Refining an antibody Fv against T cell receptor alpha variable 26-1

The target is T cell receptor alpha variable 26-1, a variable domain of the receptor that T cells use to recognize antigen. Its site spans several strands and adjoining loops, with a mix of aromatic, polar and charged side chains.

Target sequence: MRLVARVTVFLTFGTIIDAKTTQPTSMDCAEGRAANLPCNHSTISGNEYVYWYRQIHSQGPQYIIHGLKNNETNEMASLIITEDRKSSTLILPHATLRDTAVYYCIVRV

Starting antibody, heavy and light variable domains: VH: QVQLVESGGGLVKPGGSLRLSCVSSGFDFAGYQMSWVRQAPGGGLEWVANIYGDGAPTYYVDSVKGRFTSSRDNTKNSLFLQLNSLRAEDTGIYYCTRGGQSFTNWGQGTLVTVSS VL: DVVLTQSPLSLPVILGQPASISCRSSQSLDDEFGNSFLNWFQQRPGQSPRRLIYKASDRLSGVPERFSGSGSGTDFTLEISRVEAEDVGIYYCMQSLNSPFTFGQGTKVEIK

The two are predicted to dock like this:
């Protein structure tokens, strides 16, 4: 029997939070496996950072990670930014049901 | 298995120079910012320097500006800190860290002693 | 620069008893969403520092559950619910909201 954990990524309207990024509306992954959450930001400027947050029901947005042009790793996730900086991927190394949330990719100074 | 190994510390007189090295393994060194953090004899910790993956320094603590230079050689997975015009207050253990957001990995440290 | 003030600077403890360390910041460590960028590090004798807690209260993987962090804004606490012999060392808070990142003075934990 295979248990499937779902990590749900919701794209909120960019006009409310960030018009410079696009993400899928949702995705899922198997529990215990890496979850790769994409973000496109083709108009990013040289001084803007990519920020990732998540929001779990009724709580405020929780910071996950941010980066400018270097790959980043912390205890929550890894952030991989392409060489041209037009896209990035958030990697959750071992997704669990507790990672089910709305994930936000935001470009800001 | 991220590993960071510092070397190059020693005893030097005020005004002298040292070059610290940090050899890394277990990660894609060129993709990561790197930092130096020092620990004074009383235990205090201080962020000394930070450098981007491409070799651009982004931070030096005010007390070392103009005297210390951070650099890296990505082909050798190596981070360097050139310590010039050393002062007694520069005495401490110098740690190589994977920097940028928080200090996720630390080497064992190398001791720098500045004394007459 | 953000100044972090730890209290106490020296903390003699009895094995099996709780211990508490305070860290006070000269300015808020919260972002606009209420995330607190306060970290706790442990340095055992003869070792380099290692991080125990991030975002004020989140334990890193492999950190025993007896360590807990709390607080927000300018006031933060690290608690050890039942001190063990391996917990001897120096504990530092560090802020990572405002560059340059800065450390508290350290709290030395020793067995009585």
């Amino acid at each position: 029997m295979r248990l499937v954990a779902r990590v749900t990524v919701f794209l909120t309207f960019g006009t409310i939070i960030d018009a410079k990024t696009t993400q899928p509306t949702s995705m899922d992954c198997a529990e215990g496996r890496a979850a790769n959450l994409p973000c496109n930001h083709s108009t990013i400027s040289g001084n803007e950072y990519v920020y990732w947050y998540r929001q779990i029901h009724s709580q405020g947005p929780q910071y996950i990670i941010h980066g400018l042009k270097n790959n980043e790793t912390n205890e929550m996730a890894s952030l991989i930014i392409t060489e041209d900086r037009k896209s990035s991927t958030l990697i959750l190394p071992h997704a669990t049901l507790r990672d089910t949330a709305v994930y936000y990719c935001i470009v800001r100074v | 298995q991220v590993q960071l190994v510092e070397s190059g510390g020693g005893l030097v007189k005020p005004g002298g120079s040292l070059r610290l090295s940090c050899v890394s393994s277990g990660f894609d060194f060129a993709g990561y910012q790197m930092s130096w953090v020092r620990q004074a004899p009383g235990g205090g910790l201080e962020w000394v320097a930070n450098i981007y993956g491409d070799g651009a320094p982004t931070y030096y603590v005010d007390s070392v500006k103009g005297r210390f230079t951070s650099s890296r050689d990505n082909t050798k997975n190596s981070l360097f800190l050139q310590l010039n015009s050393l002062r007694a207050e520069d005495t401490g253990i110098y740690y190589c860290t994977r920097g940028g957001q928080s200090f996720t990995n630390w080497g064992q440290g190398t001791l720098v002693t500045v004394s007459s | 620069d953000v100044v972090l003030t730890q209290s106490p600077l020296s903390l003699p403890v009895i094995l099996g008893q709780p211990a508490s360390i305070s860290c006070r910041s000269s300015q808020s460590l919260d972002d606009e969403f209420g995330n607190s960028f306060l970290n706790w590090f442990q340095q055992r004798p003869g070792q380099s520092p290692r991080r125990l807690i991030y975002k004020a209260s989140d334990r890193l993987s492999g950190v025993p559950e007896r360590f807990s962090g709390s607080g927000s804004g300018t006031d933060f606490t690290l608690e050890i619910s039942r001190v063990e012999a391996e917990d001897v060392g120096i504990y530092y808070c560090m802020q990572s909201l405002n560059s340059p990142f800065t450390f508290g003075q350290g709290t030395k934990v020793e067995i009585k």

Residues are numbered sequentially along each chain shown, rather than by an antibody scheme. All structures and binding outcomes here are computed predictions, not measurements. Each mutant is built on the current lead and compared with it, beginning with the starting antibody.

In silico, light Y54→W should raise affinity for the target. The tyrosine at this framework position rests against target E75 and M76, and tryptophan extends that contact to target Y63 and N74. Nearby, the light S61 backbone gains a hydrogen bond to target E75, while light K55 loses touch with target M76. The broader ring probably covers this patch more fully. The mutant becomes the current lead.

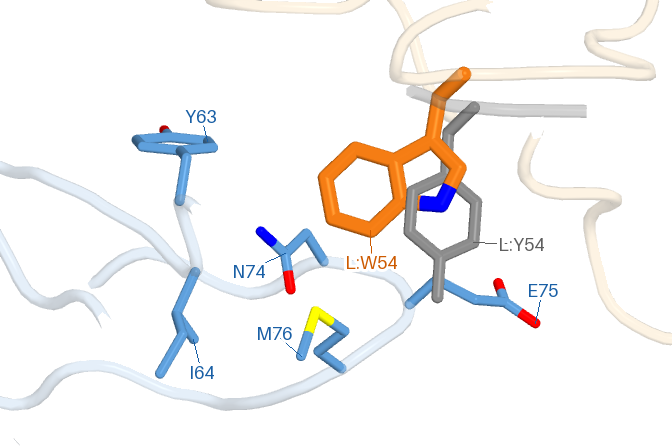
Light Y54→W near target Y63, I64, N74, E75 and M76, with the old side chain in gray, the new one in orange and target residues in blue. In every panel, a dashed line is a polar contact in that particular model; the description keeps to bonds found in a majority of the models.

Against the target, light D31→Y + light W54→R is predicted to perform far worse than the current lead. Light D31, in CDR-L1, only grazes target Y53, whereas light W54 covers target Y63 and N74 through M76. The mutant cannot be placed reliably, so its contacts are unknown. Losing the tryptophan ring is a plausible cause, but this pair cannot separate the substitutions.

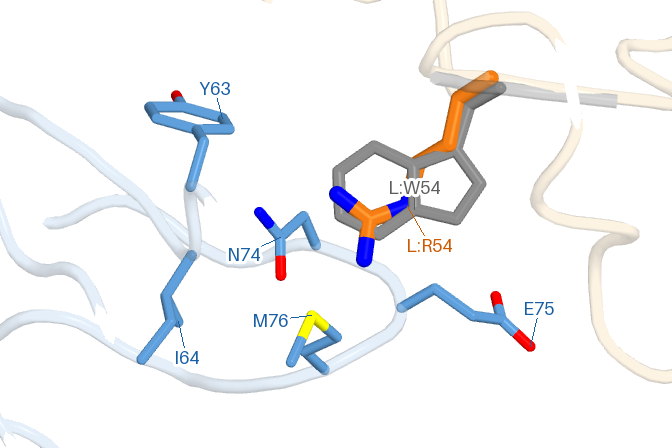
Light W54→R, laid onto the earlier design's pose, near target Y63, N74, E75 and M76.

The model estimates that heavy G31→F + light N35→G greatly diminishes binding. Heavy G31, in CDR-H1, makes a backbone-to-backbone hydrogen bond with target N71. Light N35, in CDR-L1, lies against target Q62 and Y63 and hydrogen-bonds to the backbone of target P61 and Y63. No dependable pose emerges. Phenylalanine may crowd a close backbone approach, and glycine cannot supply asparagine's amide, so either could be responsible.

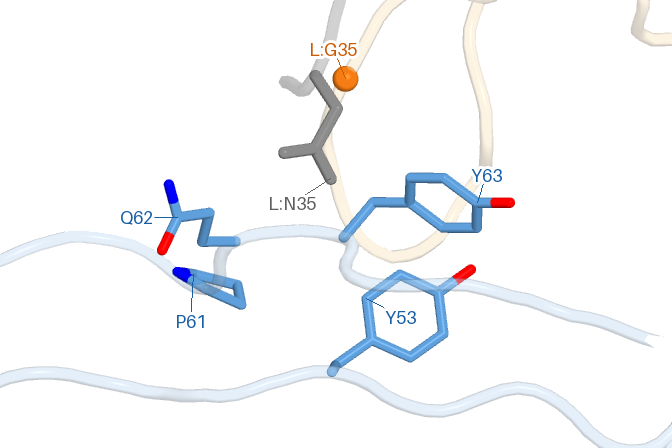
Light N35→G near target Y53, P61, Q62 and Y63.

Relative to the current lead, light K55→R + light L60→A makes the antibody a better predicted binder. Both lie in CDR-L2. Arginine keeps lysine's hydrogen bond to the target Y63 backbone and adds contact with target Q62 and Y63, while alanine still touches target E75, as leucine did. Light R51 gains a salt bridge to target E75, although the hydrogen bonds from heavy Q101 to target E72 and light S61 to target E75 disappear. Arginine's flat guanidinium may fit more snugly, or alanine may make room for the salt bridge. Neither can claim sole credit, and both join light W54 in the current lead.

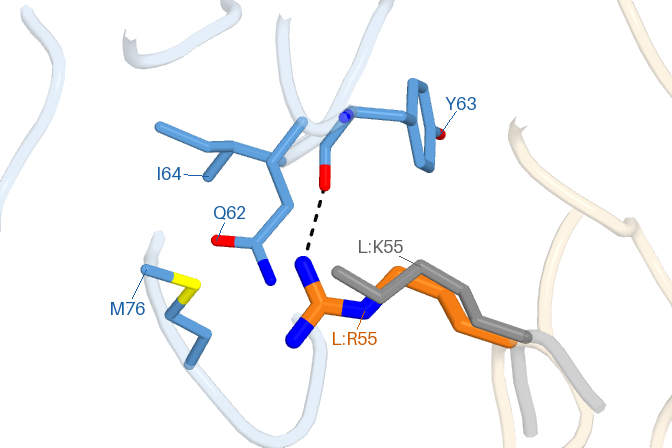
Light K55→R near target Q62, Y63, I64 and M76.

With light F37→L, binding is expected to fall far below that of the current lead. Both side chains at this CDR-L1 position touch target Y63, and the only contact lost is between heavy Y52 and target N70. The contacts hardly explain so large a drop, though a flat ring may suit the target tyrosine better than a branched aliphatic group.

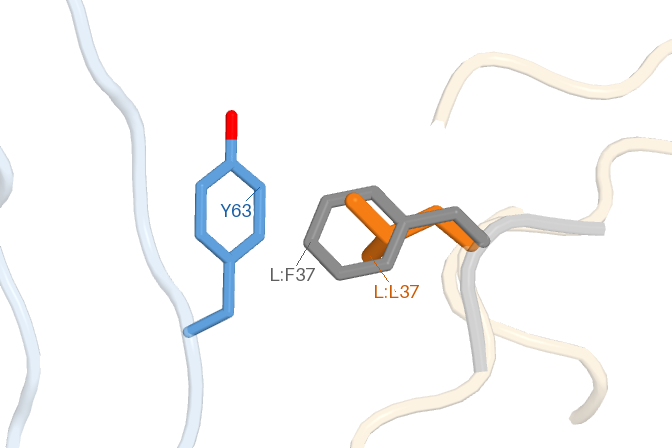
Light F37→L beside target Y63.

Light E32→R weakens predicted binding. This CDR-L1 glutamate forms a salt bridge with target R108, and the substitution puts a positive charge there instead. Heavy G53 and A56 gain backbone hydrogen bonds to target N70 and K69, while heavy Y32 and Q101 lose packing against target E72 and H66, respectively. Trading attraction for repulsion is the simplest explanation.

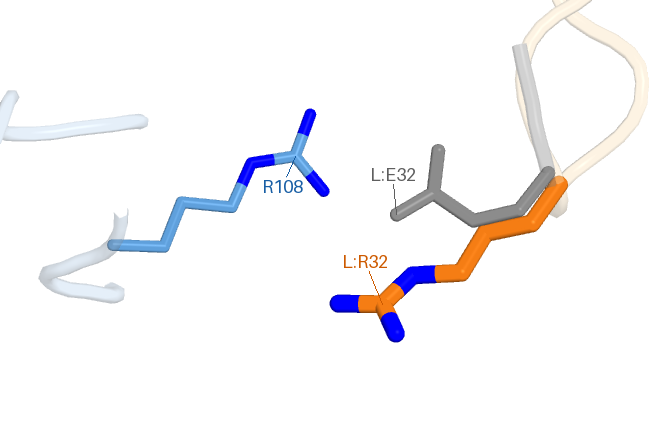
Light E32→R beside target R108.

In silico, heavy Y32→L + light R55→I should lower affinity. Heavy Y32, in CDR-H1, contacts target N71 and E72 and hydrogen-bonds to target T73, whereas leucine only rests against target E72 and T73. Isoleucine at light 55 still touches target Y63 but gives up the bond to its backbone and the contact with target Q62. New contacts elsewhere, including light F33 with target I106, apparently fail to compensate. Both substitutions remove hydrogen bonding, so their shares of the loss are unclear.

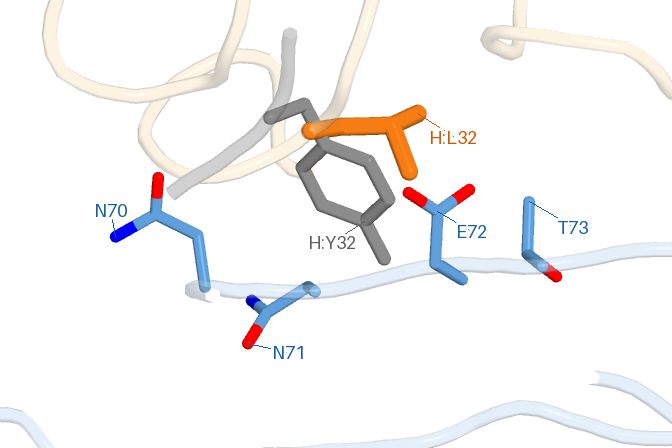
Heavy Y32→L near target N70, N71, E72 and T73.

The heavy Q101→G + light N35→E form is predicted to perform far worse than the current lead. Heavy Q101, in CDR-H3, hydrogen-bonds to target H66 and lies against it and target E72. Light N35 bonds to the backbone of target P61 and Y63. The mutant's placement is too uncertain to read. Glycine removes a whole side chain, and glutamate cannot donate hydrogen bonds as asparagine does. Both changes at light 35 come with a second substitution, so its importance is only suggested.

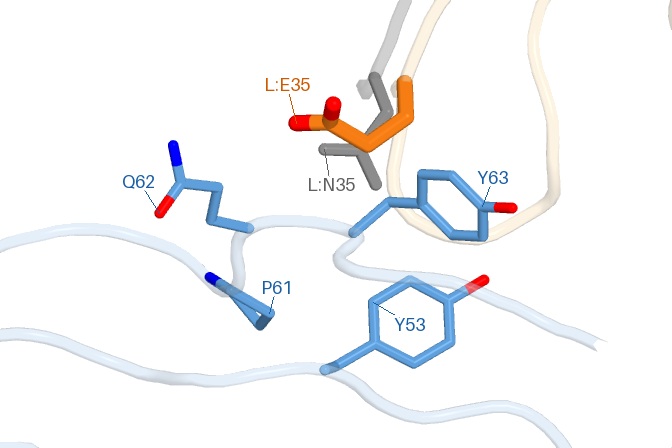
Light N35→E near target Y53, P61, Q62 and Y63.

The model estimates that heavy D54→Y + heavy R98→Q sharply diminishes binding. Heavy D54, in CDR-H2, forms a salt bridge with target K69, whereas tyrosine merely brushes target N70. At heavy 98, in CDR-H3, both arginine and glutamine have only marginal contact with target T73, but heavy Y32 loses its hydrogen bond to that threonine. The broken salt bridge is a likely contributor, though heavy R98 may also support the neighboring loops.

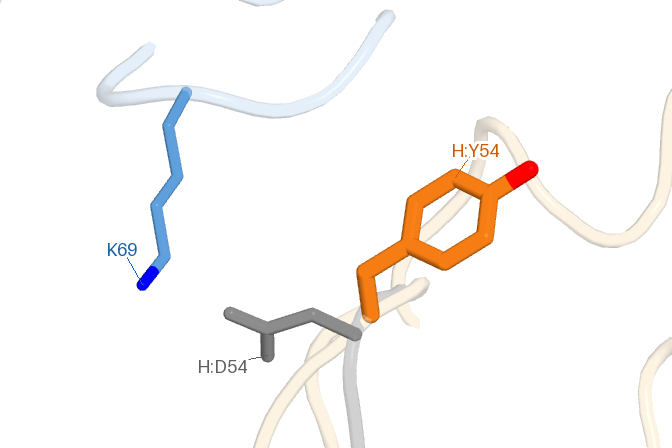
Heavy D54→Y beside target K69.

Heavy S102→A + light E32→Y makes the antibody a much poorer predicted binder than the current lead. Heavy S102, in CDR-H3, hydrogen-bonds to the target T73 backbone, while alanine, lacking the hydroxyl, simply touches target N74. Tyrosine at light 32 gives up the salt bridge to target R108 and finds no consistent partner. Heavy G53 and A56 again gain backbone hydrogen bonds. The two lost polar interactions probably outweigh these, in unknown proportions.

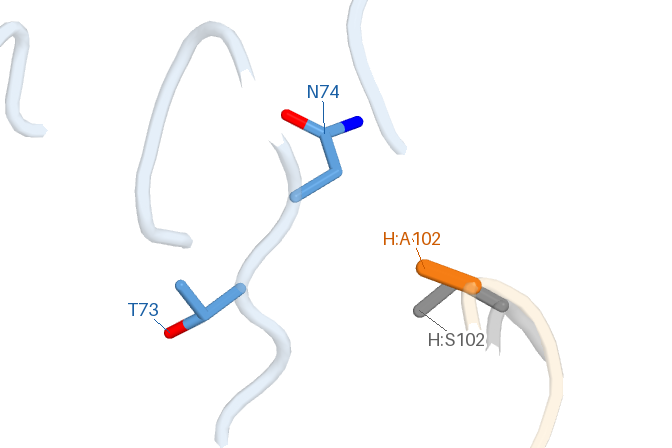
Heavy S102→A near target T73 and N74.

With light D31→E, binding is expected to decrease relative to the current lead. Aspartate only skims target Y53, while the longer glutamate hydrogen-bonds to it and forms a salt bridge with target R108. These contacts do not explain the result, and they show that added interactions need not improve a design.

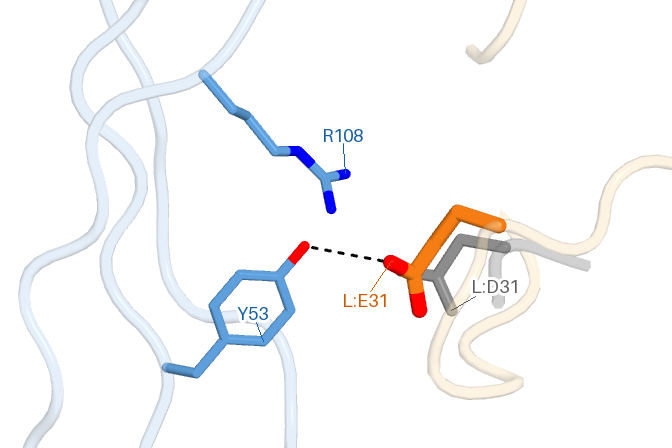
Light D31→E near target Y53 and R108.

Light W54→R on its own greatly weakens predicted binding. In the current lead, the tryptophan lies across target N74, E75 and M76, and with arginine no reliable pose is found. Although target E75 offers an opposite charge, a flexible cation seems a poor replacement for the broad ring. This substitution could by itself account for the earlier result with light D31→Y.

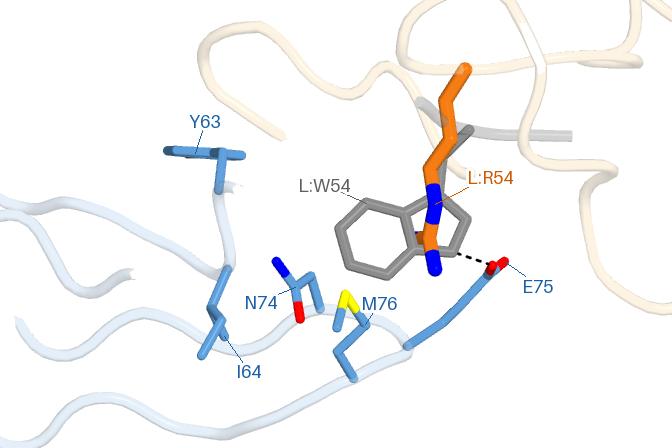
Light W54→R near target Y63, N74, E75 and M76.

In silico, light D31→N should lower affinity substantially. Asparagine turns aspartate's slight contact with target Y53 into a hydrogen bond. Heavy G53 gains a backbone bond to target N70, and heavy Q101 loses its bond to target H66. Since glutamate costs less than asparagine, negative charge near target R108 may matter. Aspartate outperforms both, perhaps by shaping CDR-L1, but the contacts do not establish this.

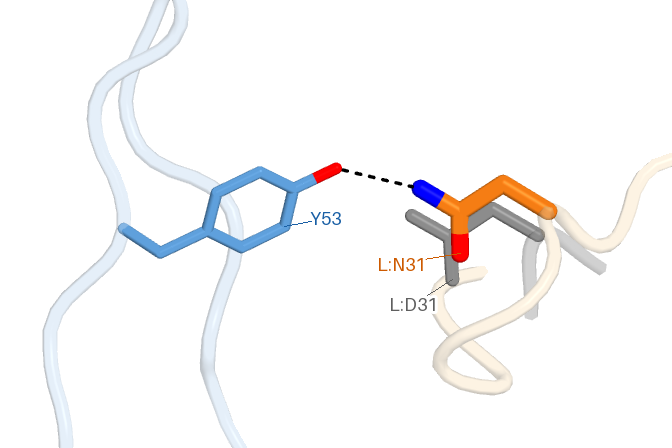
Light D31→N beside target Y53.

The light W54→I form is predicted to perform far worse than the current lead. Tryptophan's contact with target N74, E75 and M76 gives way to a complex that cannot be modelled with confidence. Hydrophobicity alone thus seems insufficient. Taken with tyrosine and arginine, this suggests that the position needs a large, flat aromatic face.

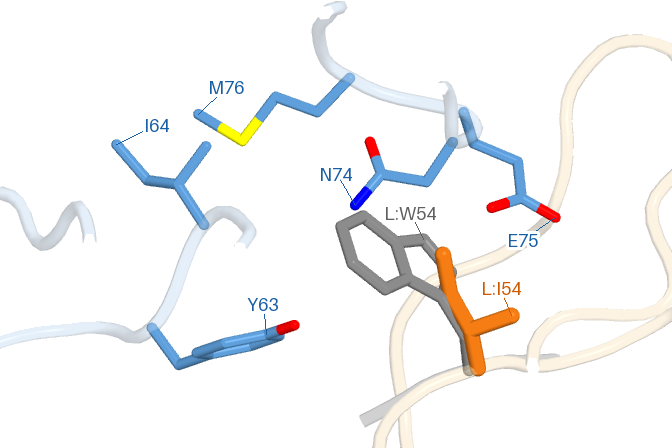
Light W54→I, laid onto the earlier design's pose, near target Y63, N74, E75 and M76.

The model estimates that light S61→A leaves binding about the same. Serine and alanine at this CDR-L2 position both sit at the fringe of target E75. Heavy G53 gains a backbone hydrogen bond to target N70 as heavy Y52 loses contact with it. The hydroxyl appears dispensable, but without a gain the current lead keeps its serine.

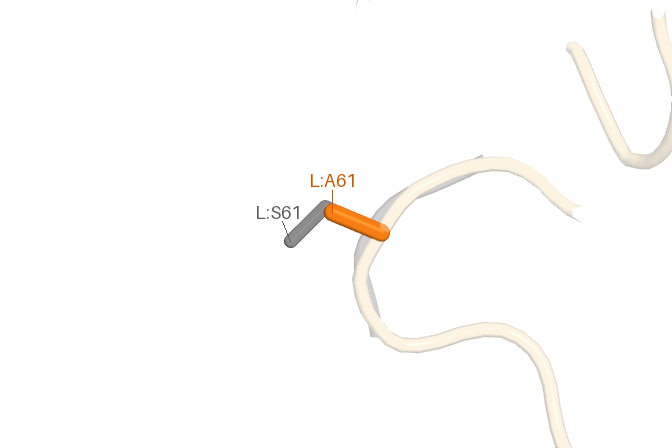
Light S61→A, with no target residue close enough to be drawn.

Light D58→N + light A60→W makes the antibody a far poorer predicted binder than the current lead. In CDR-L2, light D58 has only glancing contact with target Q62, and light A60 sits against target E75. The mutant has no trustworthy pose. Tryptophan may be too bulky where leucine and alanine fit, but the lost aspartate charge could also matter.

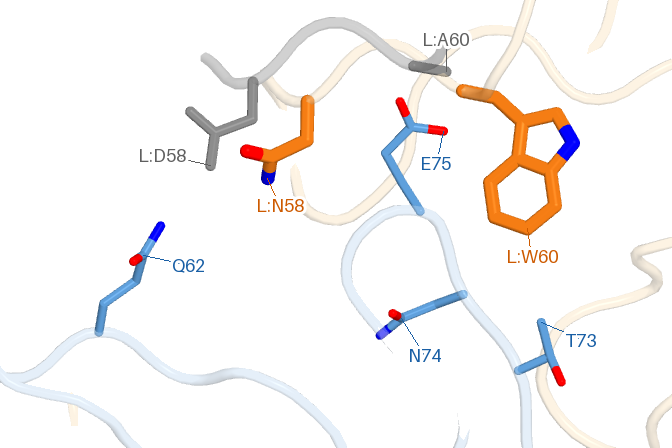
Light D58→N + light A60→W near target Q62, T73, N74 and E75.

The best design overall carries light Y54→W + light K55→R + light L60→A. It is predicted to bind far better than the starting antibody, with moderate confidence in the modelled interface.

Final sequence: VH: QVQLVESGGGLVKPGGSLRLSCVSSGFDFAGYQMSWVRQAPGGGLEWVANIYGDGAPTYYVDSVKGRFTSSRDNTKNSLFLQLNSLRAEDTGIYYCTRGGQSFTNWGQGTLVTVSS VL: DVVLTQSPLSLPVILGQPASISCRSSQSLDDEFGNSFLNWFQQRPGQSPRRLIWRASDRASGVPERFSGSGSGTDFTLEISRVEAEDVGIYYCMQSLNSPFTFGQGTKVEIK

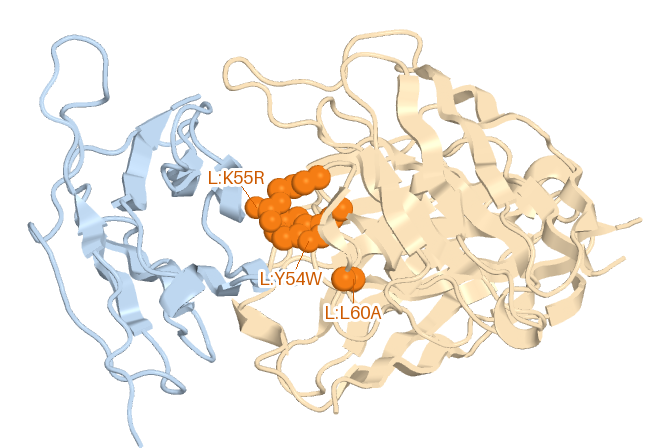
The whole final complex, with the target in pale blue, the antibody in pale orange and the side chains that differ from the start as orange spheres.

For this target, the predictions favor aromatic side chains at its exposed strands: tryptophan at light 54 over target N74 through M76, and phenylalanine at light 37 against target Y63. They favor complementary charges, with light E32 facing target R108 and, less directly tested, heavy D54 facing target K69 and light R51 facing target E75. Light 31 does best as aspartate despite its slight contact.

Paired substitutions suggest keeping light N35 and R55 for hydrogen bonds to the target backbone around Y63, heavy Y32, Q101 and S102 for bonds to target H66 and T73, and small residues at heavy 31 and light 60. Light 61 tolerates serine or alanine. The predictions argue against replacing the aromatics at light 37 and 54 with aliphatic side chains, putting arginine at light 54 or opposite target R108, and stripping polar groups from residues that hydrogen-bond to the target.